# Reading the interface of a nanobody against a Leyella stercorea acyltransferase

## The starting design

The starting design was a 119-residue nanobody (VHH) set against strands and loops of its target, an acyltransferase from Leyella stercorea. Every structure and outcome here came from a computer prediction, and none was measured at the bench.

Target sequence: MKNKIRKWLMNDIASLEIMPSKIRIAILNKCGADIKASRILPKCYFAGTRLIIGKNTTINFFNKFDSEFASISIGENVGIGMNNLFLTTSHKMGRQNKRAGETLHAPIVIEDNCWLGSNIVVCPGVTIKRGCVVASGSVVTEDCCSNGFYAGVPAKLKRIIE

Starting nanobody: EVQLLESGGGLVQPGGSLRLSCAASGRIADALVLAWFRQAPGKERELVSEINRKGNIVYADSVKGRFTISRDNSKNTLYLQMNSLKPEDTAVYYCNALMYRDSRLKLYWGQGTLVTVSS

Modelled complex:
Amino acid sequence: MKNKIRKWLMNDIASLEIMPSKIRIAILNKCGADIKASRILPKCYFAGTRLIIGKNTTINFFNKFDSEFASISIGENVGIGMNNLFLTTSHKMGRQNKRAGETLHAPIVIEDNCWLGSNIVVCPGVTIKRGCVVASGSVVTEDCCSNGFYAGVPAKLKRIIE
Amino acid sequence: EVQLLESGGGLVQPGGSLRLSCAASGRIADALVLAWFRQAPGKERELVSEINRKGNIVYADSVKGRFTISRDNSKNTLYLQMNSLKPEDTAVYYCNALMYRDSRLKLYWGQGTLVTVSS
């Protein structure tokens, strides 16, 4: 399947408001994603096909997955709110004449049972371990330990959740 | 618990070759993603290459055309063939596997193997 057609299917057909979630997922999997029985709401953007989602996970509207050059993997029983940005691409900090230097890619892993709010940025290479809660508006730049409540810019551990 | 053990690192001259191996104690055929990372002194860990369950491979731009990732599921081993090595490739190389174990999605890391490219 040609890459242009694949991106059209994922972003202009599967993402349509009227598309039932099961059909949306089937289209995404046909394009190369690995998505189990879960729920994906409309109007998400997929830069590539390296997306893995476990069962009983819900992904709300307007999430953006930078999934072309490194994997984004989301476990089971994860809740993801609206308008989050999952980045797998960054740059080494360059010299004064061009700060965006050499391109780097690093995968994202969100383990089982996590709850991410809305308007969150997850940076390349971050692992959010099992059972974390990430507050809306956070920028996650480092790994999150299991059962942590994280918030802020940059996100910091606020407490361990029972 | 899955254990990953890297081997094949060492000292090599620029332009040389090394083959890294990562032996797994579990079935790598079940892995969702297998990957090599590297970390140079004072630098952040970076992705070198990954292969997913569907067999799709990506490489970092800095190694494309020189490095080849492969796996042998019967031997539970992930490989990285590194050719045309440069001093910039000097780093500790880690293998990495994402898989379900005991109904839990888990990310497993090896301990690393040092590659030094120097005259």
């Amino acid at each position: 399947m040609k890459n242009k057609i694949r991106k059209w299917l994922m972003n202009d057909i599967a993402s349509l408001e009227i598309m039932p979630s099961k059909i949306r997922i089937a289209i995404l999997n046909k394009c190369g994603a690995d998505i189990k029985a879960s729920r994906i709401l409309p109007k998400c953007y997929f830069a590539g096909t390296r997306l893995i989602i476990g069962k009983n996970t819900t992904i709300n509207f307007f999430n953006k997955f930078d999934s072309e050059f490194a994997s984004i993997s989301i476990g089971e029983n994860v809740g993801i709110g609206m308008n989050n940005l999952f980045l797998t691409t960054s740059h080494k900090m360059g010299r004064q004449n061009k700060r965006a230097g050499e391109t780097l890619h690093a995968p994202i892993v969100i383990e089982d049972n996590c709850w991410l709010g809305s308007n969150i940025v997850v940076c390349p290479g971050v692992t959010i371990k099992r059972g974390c809660v990430v507050a809306s508006g956070s920028v996650v730049t480092e790994d999150c330990c299991s059962n942590g409540f994280y918030a802020g810019v940059p996100a910091k551990l606020k407490r361990i959740i029972e | 618990e899955v254990q990953l053990l890297e081997s094949g690192g060492g000292l090599v001259q620029p332009g040389g070759s090394l083959r890294l191996s990562c032996a797994a104690s579990g079935r790598i055929a079940d892995a969702l993603v297998l990957a090599w990372f590297r970390q140079a002194p004072g630098k952040e860990r970076e992705l070198v290459s990954e292969i997913n369950r569907k067999g799709n491979i990506v490489y970092a731009d800095s190694v494309k055309g020189r490095f080849t990732i492969s796996r042998d599921n019967s031997k539970n081993t992930l490989y990285l063939q590194m050719n045309s090595l440069k001093p910039e490739d000097t780093a500790v190389y880690y293998c990495n596997a994402l898989m379900y174990r005991d109904s839990r999605l888990k990310l497993y890391w090896g301990q690393g193997t040092l590659v030094t490219v120097s005259s």

Residues are numbered sequentially along each chain, not by an antibody scheme.

All three binding loops met the target. In CDR1, Leu32 rested on target Ile52. In CDR2, Glu50 paired with target Arg50 and hydrogen-bonded to target Ser71, while Arg53 formed a salt bridge with target Asp34. In CDR3, Tyr100 lay against target Glu76, and the backbone of Leu105 hydrogen-bonded to target Asp112. The framework took part too, with its Phe37 against target Pro107.

Each mutant was made from the parent sequence, meaning the best design up to that point, and compared with it.

## L105Q

The takeaway for L105Q: predicted binding deteriorated sharply. Binder Leu105 had held a backbone hydrogen bond to target Asp112. Glutamine lost that bond and only grazed the target around Ile52 and Gly75, and binder Leu98 came away from target Val109. Glutamine has the same backbone atoms as leucine, so the swap probably shifted how CDR3 sat.

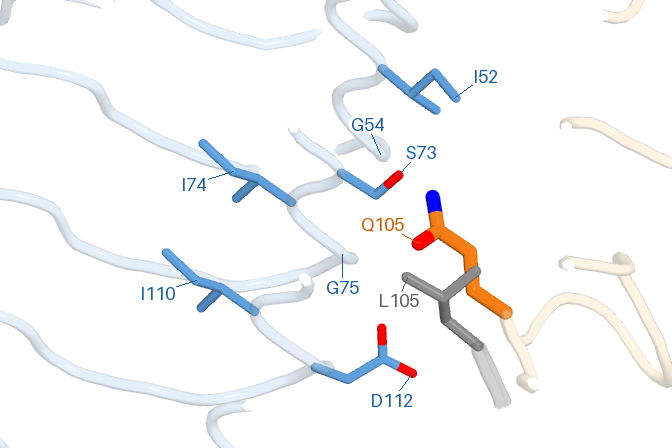
L105Q near target Ile52, Gly75 and Asp112, with the old side chain in gray, the new one in orange and target residues in blue. The close-ups each come from a single predicted structure, whose polar contacts are dashed; the description keeps to bonds found in a majority of the models.

## K54R

With K54R, the modelled interface was far worse than that of the parent sequence. In CDR2, Lys54 had hydrogen-bonded to the backbone of target Asn29 and Ala33. Arginine kept those bonds and added one to the backbone of target Gly32. The contacts did not explain the loss, a reminder that an extra hydrogen bond need not improve a design.

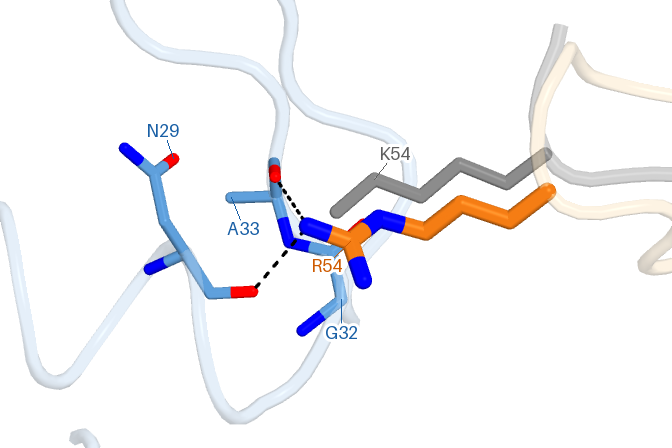
K54R beside target Asn29, Gly32 and Ala33.

## N52S

The bottom line on N52S was much poorer predicted binding. Asn52 in CDR2 had only brushed target Arg50, so it might have looked dispensable. The smaller serine could not be placed reliably, which left no trustworthy contacts from which to read a cause.

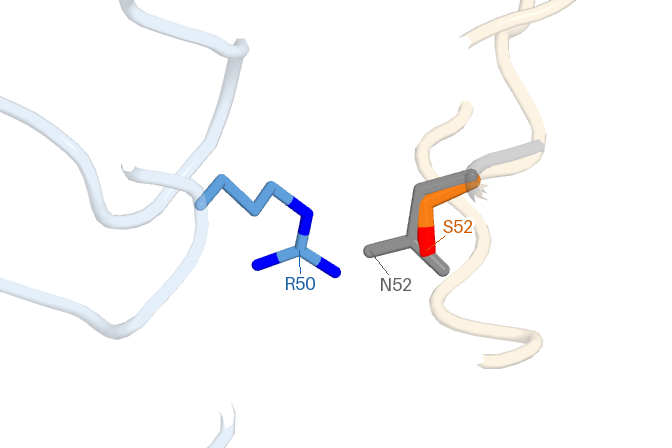
N52S next to target Arg50.

## N52L

Given N52L, the nanobody's predicted binding rose. Where asparagine had hardly reached the target, leucine settled against target Arg50, Ile52 and Ser71. Its hydrophobic side chain plausibly suited the isoleucine and the carbon stem of the arginine.

Nearby, binder Asn56 gained a hydrogen bond to target Thr49, and the backbone of binder Ile57 gained one to target Arg50, although binder Glu50 lost its salt bridge. N52L was carried into the parent sequence.

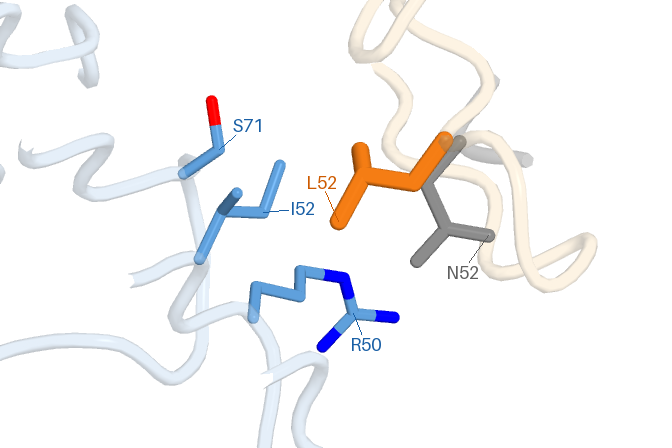
N52L among target Arg50, Ile52 and Ser71.

## L52T and N56Y

The short version for L52T with N56Y: binding was expected to be much worse. Threonine gave up leucine's packing and only skimmed target Arg50. Tyrosine traded the hydrogen bond to target Thr49 for contact with target Gly32 and Arg50. The result fitted a preference for leucine over small polar residues at binder position 52, but either CDR2 swap could have been responsible.

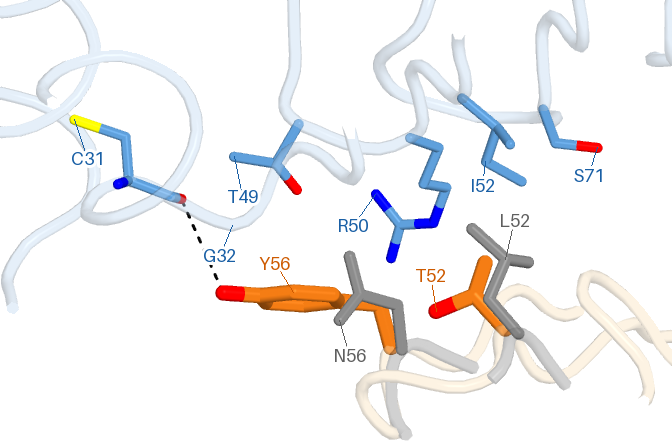
L52T and N56Y with target Gly32, Thr49, Arg50, Ile52 and Ser71.

## Y100W

Compared with the parent sequence, the Y100W mutant showed a loss of predicted affinity. In the parent, Tyr100 of CDR3 leaned on target Glu76 and hydrogen-bonded to target Asp112. Tryptophan spread across target Gly54, Gly75 and Glu76 but lost that bond, and binder Leu52 slipped off target Ser71. Wider coverage apparently did not repay the loss of a polar partner for this acidic patch.

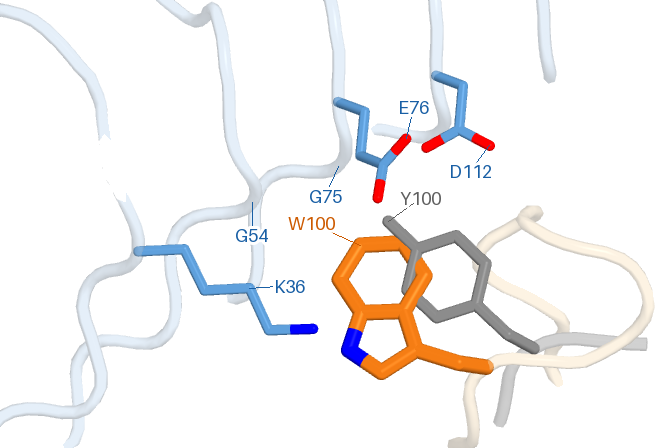
Y100W near target Gly54, Gly75, Glu76 and Asp112.

## L105F

The takeaway for L105F was that computed binding deteriorated badly. Phenylalanine preserved the backbone bond to target Asp112 and added contact with target Ile52, Ile74 and Gly75. However, binder Leu98 lost its packing against target Val109, as it had with L105Q. The ring may have found room at the expense of the rest of CDR3.

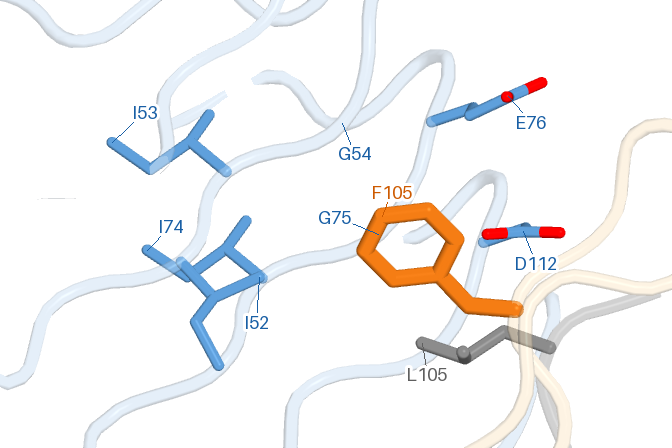
L105F alongside target Ile52, Ile74, Gly75 and Asp112.

## E50I

The predicted interface for E50I fell far below that of the parent sequence. Glu50 in CDR2 had hydrogen-bonded to both the backbone and the side chain of target Ser71. An isoleucine side chain can form neither bond, which may have removed an anchor. That reading remained tentative, because the mutant's placement on the target was uncertain.

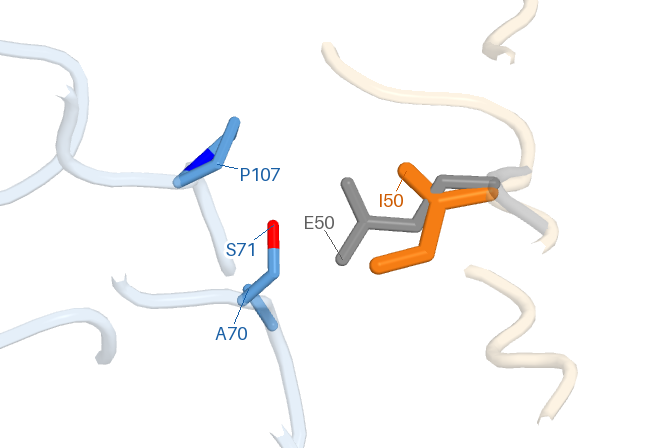
E50I overlaid on the earlier design's pose, with target Ala70, Ser71 and Pro107.

## Y100R

The bottom line on Y100R: improved predicted binding. Arginine stayed against target Glu76, as tyrosine had, and replaced the hydrogen bond to target Asp112 with salt bridges to both acids. A long, flexible, positive side chain is a natural partner for neighbouring carboxylates. Together with Y100W, this suggested that the site rewarded complementary charge more than aromatic bulk. Y100R joined N52L in the parent sequence.

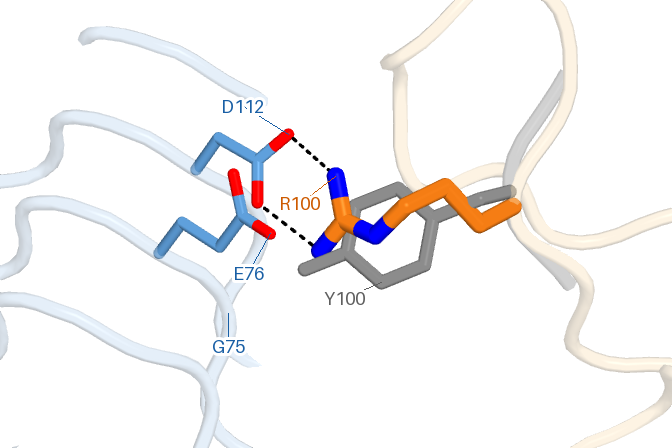
Y100R with target Gly75, Glu76 and Asp112.

## L105N

Given L105N, modelled binding dropped steeply. Asparagine lost the backbone bond to target Asp112 and made only glancing contact there and at target Ile74 and Gly75. The change reached CDR2, where Leu52 parted from target Ile52 and Lys54 from target Asp34. Like glutamine, this polar amide seemed unable to seat the loop as leucine did.

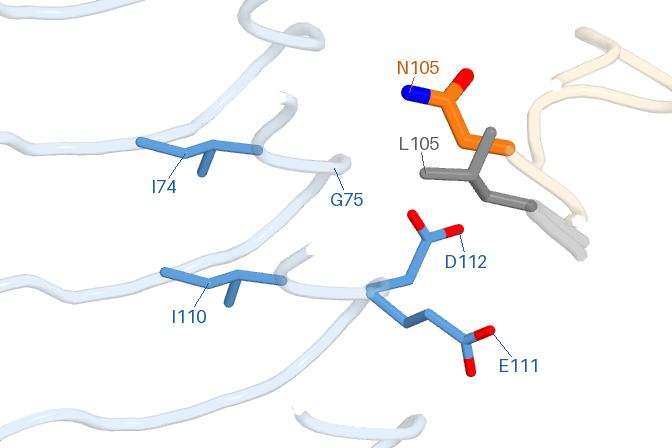
L105N near target Ile74, Gly75 and Asp112.

## L32I and K54N

The short version for L32I with K54N: essentially no change in predicted binding. In CDR1, isoleucine rested on target Ile52 just as leucine had. In CDR2, asparagine exchanged lysine's contacts with target Asn29, Ala33 and Asp34 for a hydrogen bond to the backbone of target Gly32. Both swaps may have been tolerated, or their effects may have cancelled. Neither was kept.

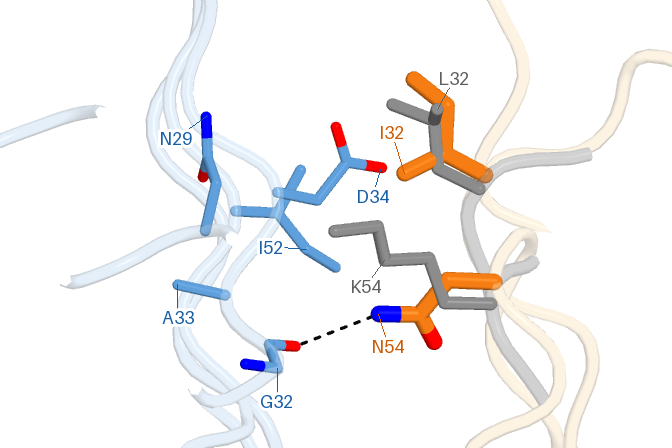
L32I and K54N with target Asn29, Gly32, Ala33, Asp34 and Ile52.

## V58W

Relative to the parent sequence, the V58W mutant showed about the same predicted affinity. Val58 in CDR2 had touched target Arg50 and Phe69, whereas tryptophan touched target Phe69 and His105. Binder Leu52 also lost contact with target Ile52. It looked like an even trade, and valine stayed.

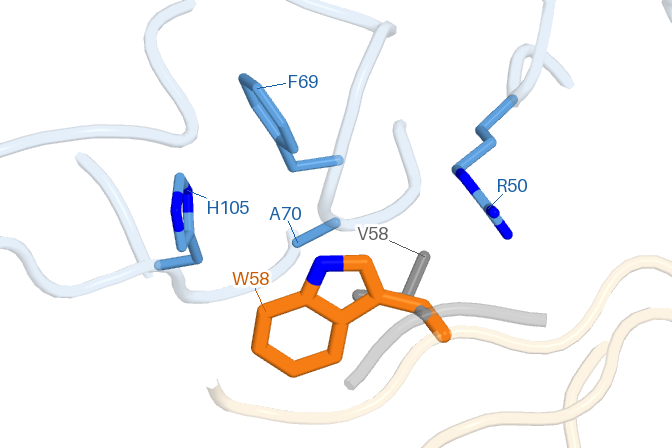
V58W beside target Arg50, Phe69 and His105.

## V58L and L98S

The takeaway for V58L with L98S: predicted binding deteriorated greatly. Leucine at binder position 58 kept valine's contacts with target Arg50 and Phe69. In CDR3, Leu98 had lightly touched target Ser73 and Val109, and serine found no lasting partner.

Elsewhere, binder Glu50 regained its salt bridge, but CDR2 lost packing against target Ile52 and Ser71. Leu98 may have supported the binding surface indirectly, although neither swap was tested alone.

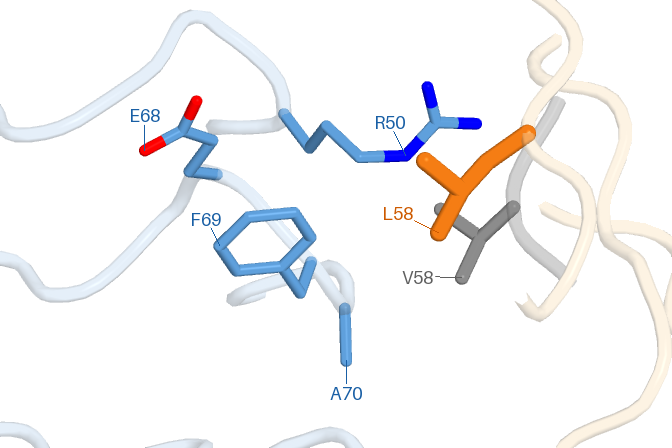
V58L near target Arg50, Glu68, Phe69 and Ala70.

## N56S and I57V

With N56S and I57V, the computed interface was better than that of the parent sequence. Binder Asn56 had hydrogen-bonded to target Thr49, whereas serine engaged target Arg50 through both backbone and side chain. At binder position 57, valine lost isoleucine's backbone bond to that arginine, while binder Glu50 recovered its salt bridge to it.

CDR2 thus appeared to gather around target Arg50, which may have outweighed binder Leu52 leaving target Ile52 and Ser71. The credit belonged to the pair, and both swaps entered the parent sequence.

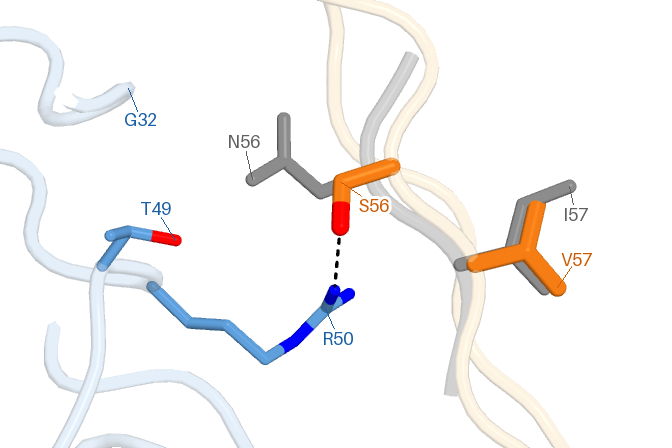
N56S and I57V with target Gly32, Thr49 and Arg50.

## L105I

Given L105I, predicted binding dropped. Isoleucine retained the backbone bond to target Asp112 and added packing against target Gly75 and Glu111, so the contacts offered no clear cause. Its branching close to the backbone may have suited CDR3 less well than leucine's shape.

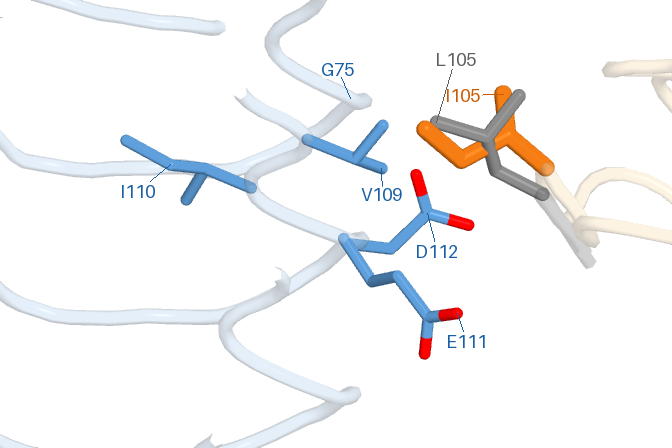
L105I alongside target Gly75, Glu111 and Asp112.

## V33Y

The short version for V33Y: worse expected binding. Val33 in CDR1 had sat just within reach of target Ile52, Ser71 and Ser73. Tyrosine lay against target Val109 instead. The larger ring may have fitted awkwardly, but the contacts alone did not show why the design suffered.

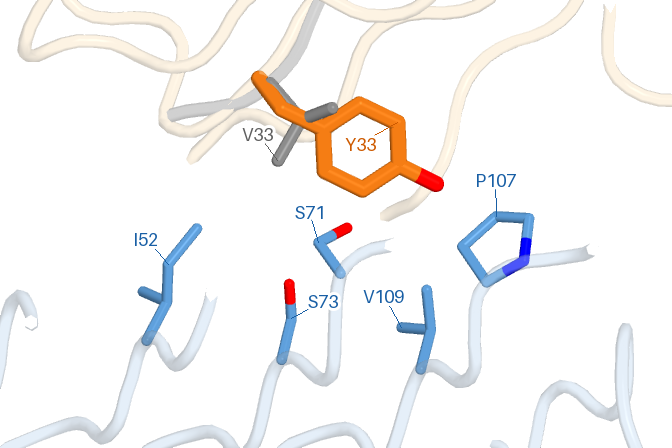
V33Y among target Ile52, Ser71, Ser73 and Val109.

## The final design and what the target favored

The best design carried N52L, N56S, I57V and Y100R. It was predicted to bind far better than the starting design, and its interface was modelled with confidence.

Final nanobody: EVQLLESGGGLVQPGGSLRLSCAASGRIADALVLAWFRQAPGKERELVSEILRKGSVVYADSVKGRFTISRDNSKNTLYLQMNSLKPEDTAVYYCNALMRRDSRLKLYWGQGTLVTVSS

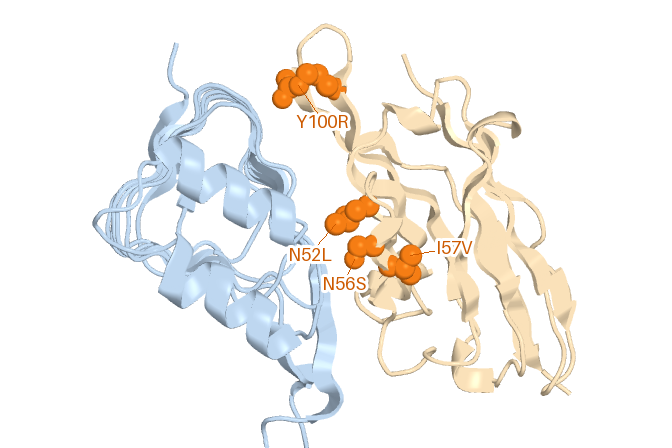
The whole final complex, with the target in pale blue, the binder in pale orange and side chains that differ from the start as orange spheres.

The predictions favored a CDR2 organized around target Arg50 and Ser71. That meant glutamate at binder position 50 for a salt bridge and hydrogen bonds, hydrophobic leucine at 52, and serine at 56 together with valine at 57. In CDR3, they favored a positive arginine at 100, facing target Glu76 and Asp112, and leucine at 105, where polar, aromatic and even isomeric replacements all fared worse. Hydrophobic contacts from binder Leu32, Phe37, Val58 and Leu107 completed the surface, with room for a larger side chain at 58.

On the binder, the predictions argued against isoleucine at 50, small polar residues at 52, arginine at 54, tyrosine at 33, tryptophan at 100, and V58L combined with L98S. Several of these swaps made new contacts and still lost ground. Matching the charge and shape of each patch appeared to matter more than touching more of the target.